# Shaping a minibinder against a helical face of rubrerythrin

The target, rubrerythrin from Methanomassiliicoccales, offers a helical surface on which aromatic and aliphatic side chains lie among charged ones, most of them acidic. This poses a chemical problem. A binder gains by hiding nonpolar surface from water, but it pays for any polar group that it buries without a partner.

The target sequence is: MVTYRNGDELMMVLRRALEIELSFEHESQWEAYYEKEKLRALLMELIVDSAQHAEMVQSLMAMVKVSPGKTFSPVRGREFNFKNKNELEMMMDLGRTEILMRDLYTDVRDSFSSSPAGLLLDDADAHRFLTTINSLIAAEQHHSELVAKHVGKVERVR

The starting minibinder, 74 residues long, is: MKEKVEKVKEIAKPYEEESYLLREFVKVLELMAKKGVSKPSKGPVKFLRGKEGKKYPNISIREAIKRIEEVLEE

Predicted complex (target, then binder):
């Protein structure tokens, strides 16, 4: 279990989460969407939801108390490596990413719940922080189940 | 974001029959707006611009995509 001791550490993990969420909107995901007909419904849901999740993560970042004078470069999404991968391989990569994100948000929630003091600019935001992180955890759990369902479907049709 | 999506739909409408990518991009934008997304993603627009500009020398579609990008950046 990972524990974040201060707002700077919390900000760094939220920035990593934002990078991953923005990566679902990366142009490589659109290339996969166009080329892989069987994945379109799945990818549409992931792309749309990740855009919403990115805004939710940014709202969490805005609540975090960072060290005075500390600045952060803009967060950018990265390309998923789907080159030369079939649909099953792509779905397994997406599924691992969704599990990673669920676990990342779970670690944030658990760390925040166990030691919330000093992490937020305004303690009144604690309820909204937890509500938002729980929504993200639930969303990533749903996405992991959705991807797993598609993986089982493709394997059976073979 | 709803207002932006309506402008994008208007710009895209003449080209949706000939560009599957543009049609699907508009669909994604509509769903994002429905879910309350306040800022549109730029990655899909960048991909769309690259694909249409390289695949077909259709100047009108490229201009429409540029106008769409401008609307989304407001």
């Amino acid at each position: 279990m990972v524990t974040y001791r201060n707002g700077d550490e919390l900000m760094m993990v939220l920035r990593r989460a934002l990078e991953i969420e923005l990566s679902f909107e990366h142009e490589s995901q659109w290339e996969a969407y166009y080329e892989k007909e069987k994945l379109r419904a799945l990818l549409m849901e992931l792309i749309v939801d990740s855009a919403q999740h990115a805004e939710m993560v940014q709202s969490l970042m805005a609540m975090v108390k960072v060290s005075p004078g500390k600045t952060f470069s803009p967060v950018r999404g990265r390309e998923f490596n789907f080159k030369n991968k079939n649909e099953l391989e792509m779905m397994m990569d997406l599924g691992r990413t969704e599990i990673l994100m669920r676990d990342l948000y779970t670690d944030v929630r658990d760390s925040f719940s166990s030691s919330p003091a000093g992490l937020l600019l305004d303690d009144a935001d604690a309820h909204r922080f937890l509500t938002t992180i729980n929504s993200l955890i639930a969303a990533e759990q749903h996405h992991s189940e959705l991807v797993a369902k598609h993986v089982g479907k493709v394997e059976r049709v073979r | 974001m709803k207002e932006k999506v309506e402008k994008v739909k208007e710009i895209a409408k003449p080209y949706e029959e000939e560009s599957y990518l543009l049609r699907e991009f508009v669909k994604v934008l509509e769903l994002m707006a429905k879910k309350g997304v306040s800022k549109p993603s730029k990655g899909p627009v960048k991909f769309l611009r690259g694909k249409e500009g390289k695949k077909y020398p259709n100047i009108s579609i490229r201009e429409a995509i540029k106008r769409i990008e401008e609307v989304l950046e407001e």

All structures and outcomes here are computed predictions, and none has been tested by experiment.

The binder's helix 2 lies along target W30, Y33, Y34, R40, M44 and V48. The loop that follows reaches target Q52, E55 and E25, and helix 3 returns beside target E27, W30 and E31. Each new design is made from the best one so far, called the working design, and is compared with it. Changes are always in the binder.

## Where helices 2 and 3 meet the target

The first change is G43→V in helix 3, where the glycine only grazes target E25 and E27. The design ranks about the same, so the glycine stays. Valine rests against target H26 and E27, while binder K51 gains a salt bridge to target E31 and binder K46 leaves target E27. These shifts may simply offset one another.

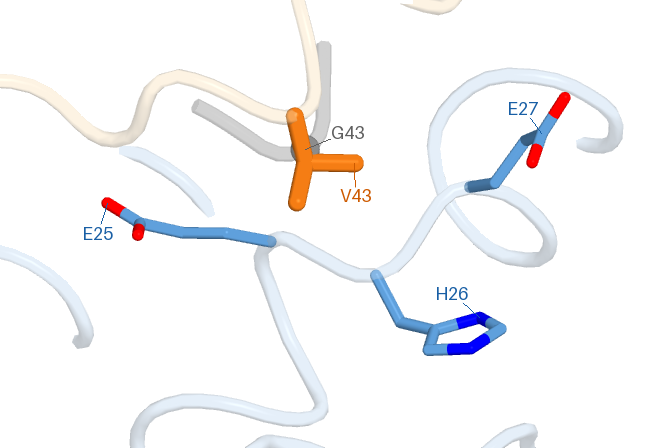
G43→V beside target E25, H26 and E27, with the old side chain in gray, the new one in orange and target residues in blue. Dashes in these pictures mark polar contacts in a single prediction; the description keeps to bonds found in a majority of the models.

M32→L alters a helix 2 methionine that lies against target V48 and A51. Predicted binding is weaker, and the change is dropped. The binder cannot be placed reliably on the target, so there are no new contacts to interpret. Leucine is also nonpolar, but its shorter, branched shape may fit less well than a flexible methionine.

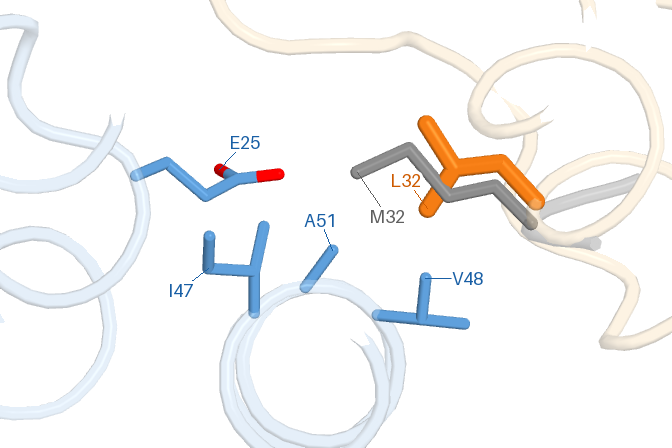
M32→L with target E25, I47, V48 and A51.

Y20→F removes the hydroxyl from a helix 2 tyrosine that touches target R40 and hydrogen bonds to it. This design ranks better and becomes the working design. Phenylalanine gives up the hydrogen bond but sits against both target R40 and Y34. An exposed hydrogen bond competes with water and is often worth little, so the ring's packing plausibly matters more here.

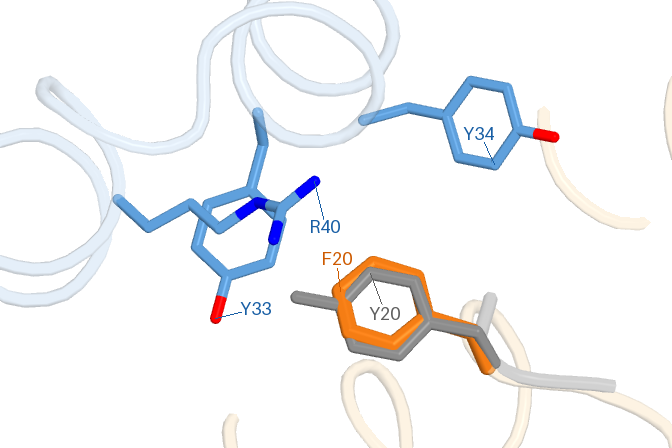
Y20→F with target Y33, Y34 and R40.

In helix 3, F47→L replaces a ring that contacts target E27, W30 and E31. The ranking hardly moves, and F47 is retained. Leucine reaches the same residues and also target Y34. Elsewhere, binder V28 meets target Y33, and binder K35 loses its packing against target Q52. Position 47 appears not to require an aromatic ring.

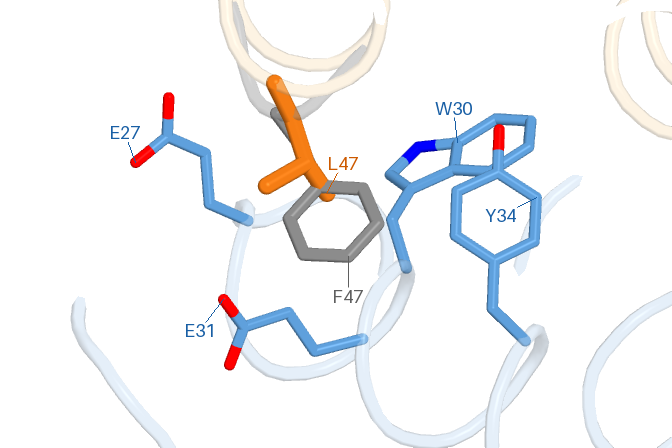
F47→L with target E27, W30, E31 and Y34.

## Helix 2 beside the target's tyrosines

L21→Y puts a ring where leucine leans on target Y34. Predicted binding is essentially unchanged, so the working design keeps leucine. Tyrosine preserves the contact and adds a backbone hydrogen bond with target Y34. Binder E24 and V28 gain contacts with target Y34 and Y33 respectively, and binder K51 forms a salt bridge with target E35. Why these additions bring no benefit is not evident from the contacts.

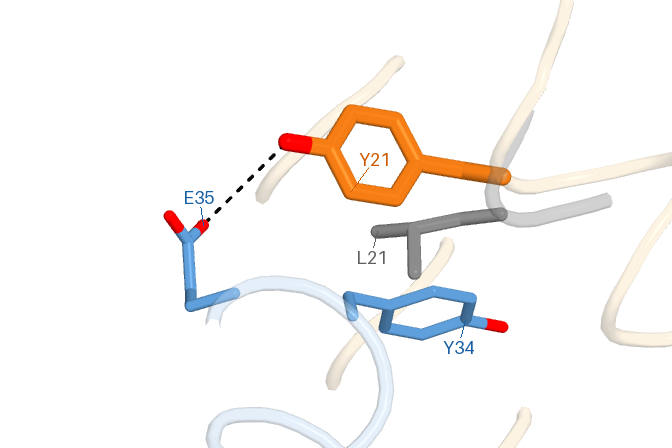
L21→Y with target Y34 and E35.

One turn along, E24→F replaces a glutamate that lies against target Y33 and hydrogen bonds to it. The result is far inferior by the score and is set aside. The ring contacts target W30, R40 and M44 instead of Y33, and binder V28 loses touch with target M44. A likely reading is that the change sacrifices a useful polar interaction and disturbs the neighboring packing.

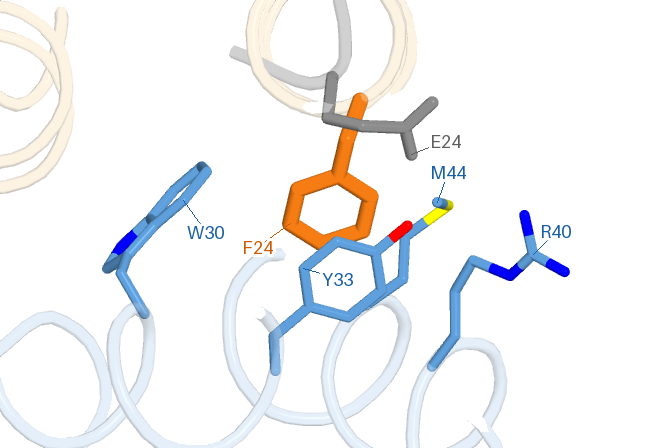
E24→F with target W30, Y33, R40 and M44.

## The loop and its flanking helices

F25→A/V28→N/K35→R changes three helix 2 residues. F25 brushes target W30, and V28 contacts target W30 and M44. K35 forms a salt bridge with target D49 and meets target Q52 through packing and a backbone hydrogen bond. The combination ranks worse and is not kept.

Alanine makes no lasting contact, asparagine retains valine's partners, and arginine keeps the salt bridge and hydrogen bond while touching target V48. Binder F47 loses target E27. A polar amide between nonpolar side chains could be costly, but the effects of the three changes cannot be separated.

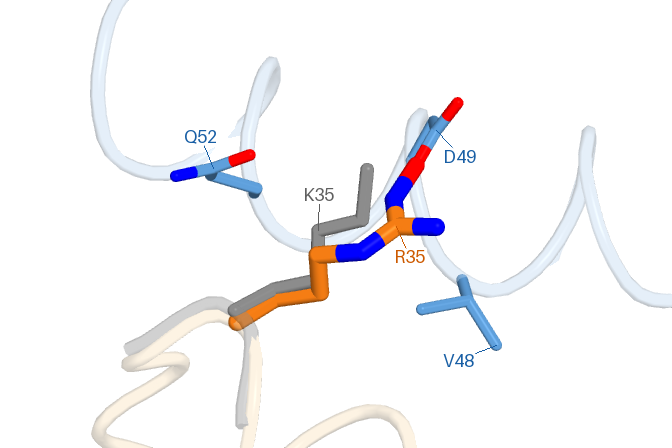
K35→R with target V48, D49 and Q52.

L21→T/P40→H/P44→N spans helix 2, the loop and helix 3. L21 rests on target Y34, P40 has only a glancing contact with target E25, and P44 lies against target E25 and W30. Predicted binding is much weaker, and the working design stands. No dependable arrangement of the complex emerges. Removing two prolines may loosen the backbone, and threonine favors helices less than leucine does, though no single change can be blamed.

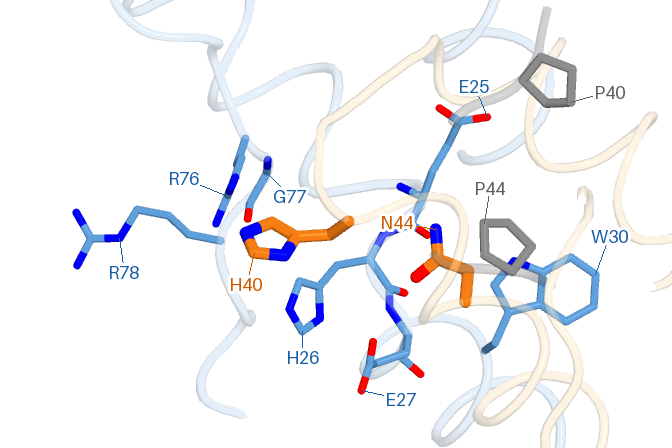
P44→N and P40→H laid onto the earlier design's pose, with target E25, H26, E27, W30, R76, G77 and R78.

Next comes F20→A/G43→D/K46→R. In helix 2, F20 contacts target Y34 and R40; in helix 3, G43 skims target E25 and E27, and K46 touches target E27. This set is predicted to weaken binding and is discarded. Neither alanine nor arginine holds a steady contact, while aspartate meets target H26. Packing is also lost between binder K27 and target M44, and between binder K35 and target Q52. Either the missing ring or a new negative charge near target glutamates could contribute.

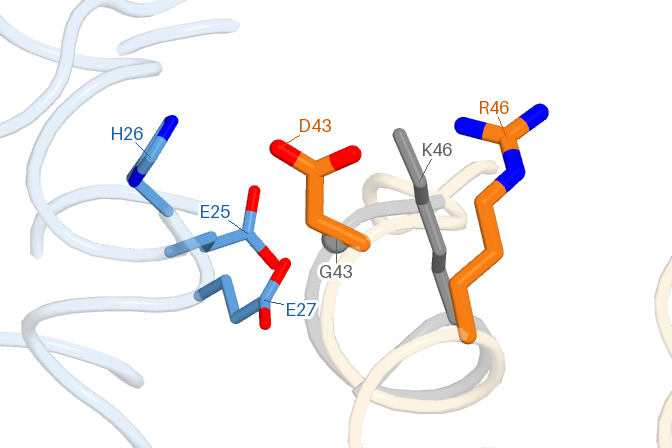
G43→D and K46→R with target E25, H26 and E27.

Within the loop, K39→H alters a residue that makes a backbone hydrogen bond with target E55. The two designs rank roughly level, and lysine remains. Histidine keeps that bond, as one might expect of a main-chain interaction, although binder S38 loses a hydrogen bond to target E55.

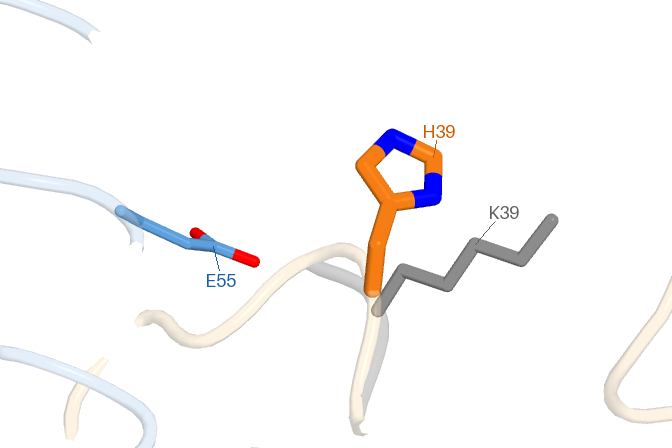
K39→H with target E55.

## Around target W30 and M44

L21→Y/V28→W/P44→H introduces three rings. In helix 2, L21 contacts target Y34 and V28 contacts target W30 and M44, while P44 in helix 3 touches target E25 and W30. The design ranks far better, and all three changes join F20 in the working design.

Y21 again lies against target Y34 and makes a backbone hydrogen bond with it. W28 spans target W30 and M44, and H44 touches target W30 while hydrogen bonding to target Y34. Binder E24 also gains contact with target Y34, and binder S41 adds a hydrogen bond to the backbone of target E25. Since L21→Y was neutral alone, the gain probably involves the broad indole, the histidine or cooperation among the changes.

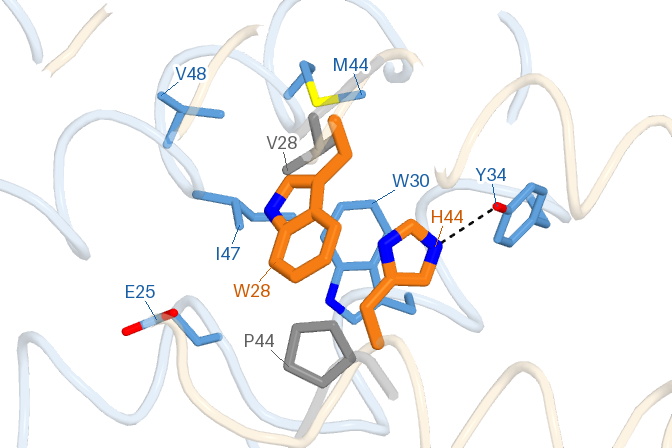
V28→W and P44→H with target E25, W30, Y34, M44, I47 and V48.

L31→K places a charge in helix 2, where leucine covers target M44 and V48. The change is predicted to weaken binding greatly and is rejected. The binder's placement becomes uncertain. Presumably lysine suits this nonpolar patch poorly, because burying its charge means stripping away water.

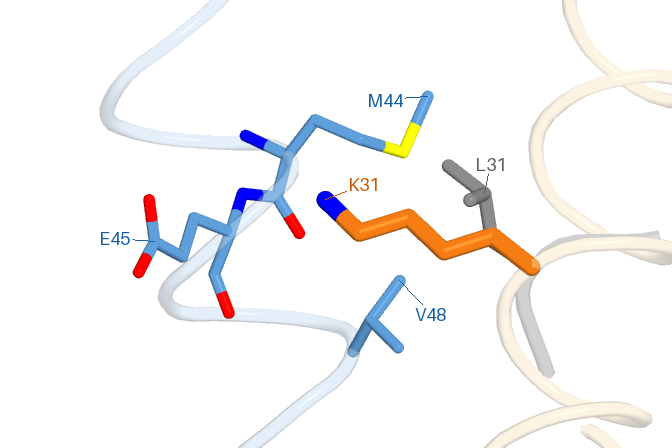
L31→K laid onto the earlier design's pose, with target M44, E45 and V48.

W28→M exchanges the indole lying on target W30 and M44 for a flexible chain. By the score this design is far inferior, so tryptophan stays. Methionine keeps both partners and adds target Y33 and I47. Binder H44 gains packing against target Y34, and binder K51 pairs with target E31. However, binder S41 loses its backbone-mediated hydrogen bonds with target E25, and binder K35 loses its packing against target Q52. Touching more residues need not mean fitting better, and a broad, rigid ring may seat the whole interface more securely.

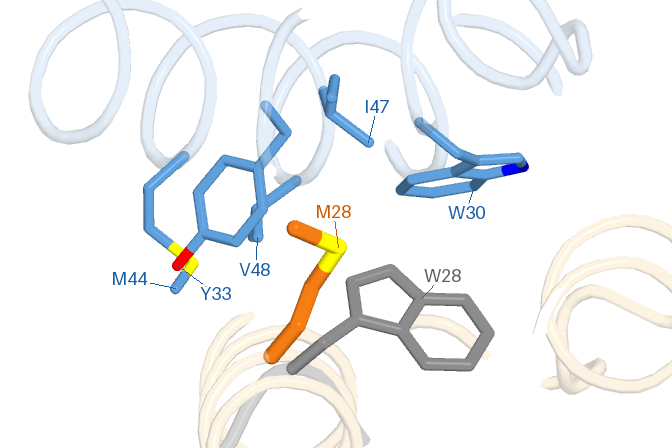
W28→M with target W30, Y33, M44, I47 and V48.

W28→I puts a compact, branched side chain at the same spot over target W30 and M44. It ranks worse, and W28 is again retained. Isoleucine touches target W30 and Y33 but misses M44, and binder S41 loses a backbone hydrogen bond with target E25. Together, the two replacements suggest that nonpolar character alone cannot substitute for tryptophan's size and shape.

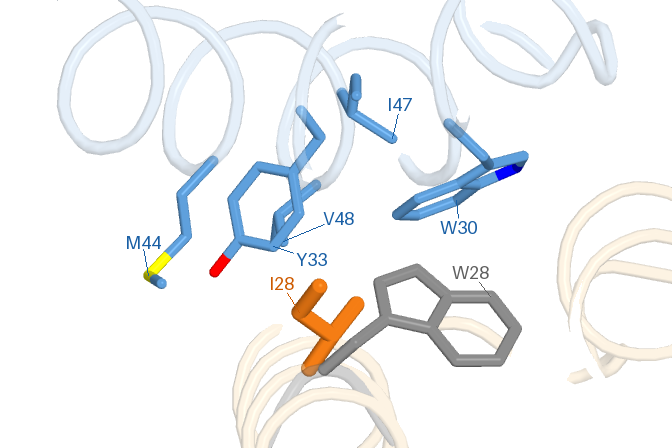
W28→I with target W30, Y33, M44, I47 and V48.

## Across the two contact helices

L31→K/G43→V/F47→Y involves both helices. L31 sits on target M44 and V48, G43 lightly contacts target E25, E27 and W30, and F47 lies against target E27, W30, E31 and Y34. Predicted binding is far weaker, and none of the changes is carried forward. The modelled complex is too uncertain to read. L31→K had a similar effect alone and could account for the result, so little can be concluded about tyrosine at position 47.

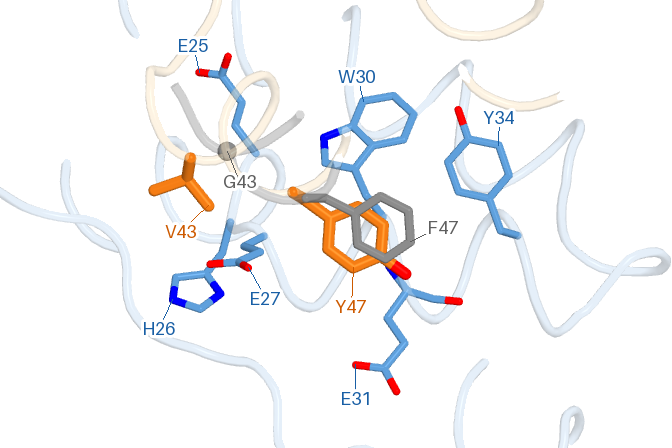
F47→Y and G43→V laid onto the earlier design's pose, with target E25, H26, E27, W30, E31 and Y34.

E24→F is now made with Y21, W28 and H44 in place. Here the glutamate hydrogen bonds to target Y33 and touches both target Y33 and Y34. The design ranks worse, leaving E24 in place. Phenylalanine contacts target Y34 and M44, while binder H44, K46 and K51 gain interactions with target Y34, E27 and E31 respectively. The link to target Y33 disappears in both backgrounds, which makes its loss a plausible shared cause.

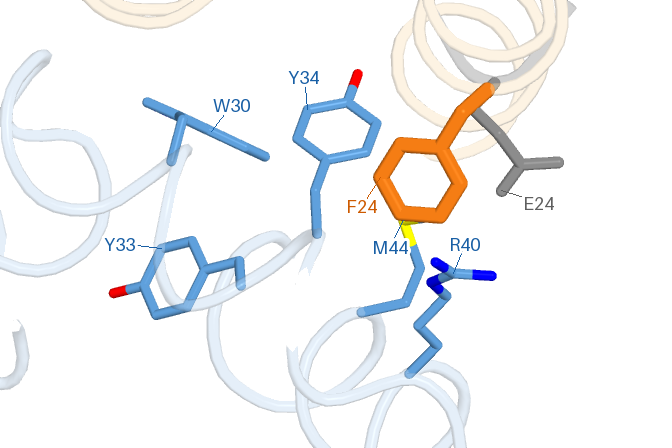
E24→F with target W30, Y33, Y34, R40 and M44.

## What this surface asks of a binder

The best design overall carries Y20→F/L21→Y/V28→W/P44→H. It ranks far better than the start, and its interface is predicted with confidence.

Its sequence is: MKEKVEKVKEIAKPYEEESFYLREFVKWLELMAKKGVSKPSKGHVKFLRGKEGKKYPNISIREAIKRIEEVLEE

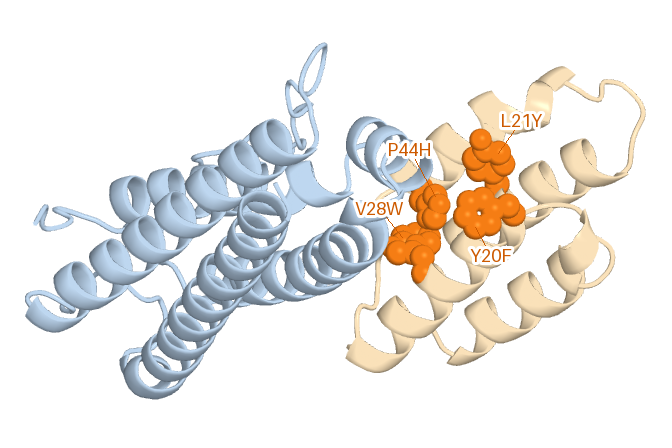
The whole final complex, with the target in pale blue, the binder in pale orange and side chains that differ from the start as orange spheres.

The predictions favor a closely fitted nonpolar face on helix 2: tryptophan at 28 against target W30 and M44, leucine at 31 over target M44 and V48, and methionine at 32 beside target V48 and A51. They prefer phenylalanine to tyrosine at 20, and favor a glutamate at 24 that can hydrogen bond to target Y33. Binder Y21 and H44 both engage target Y34, although Y21 is neutral alone and H44 is never tested separately.

Binder K35 pairs with target D49, and the loop hydrogen bonds to target E55 and E25, but the individual worth of these links is unresolved. There appears to be some freedom at positions 39, 43 and 47, which accept histidine, valine and leucine respectively.

The predictions argue against lysine at 31, leucine at 32, phenylalanine at 24 and smaller nonpolar substitutes for tryptophan at 28. On this surface, they favor a well-matched shape and a well-placed polar partner over simply adding contacts.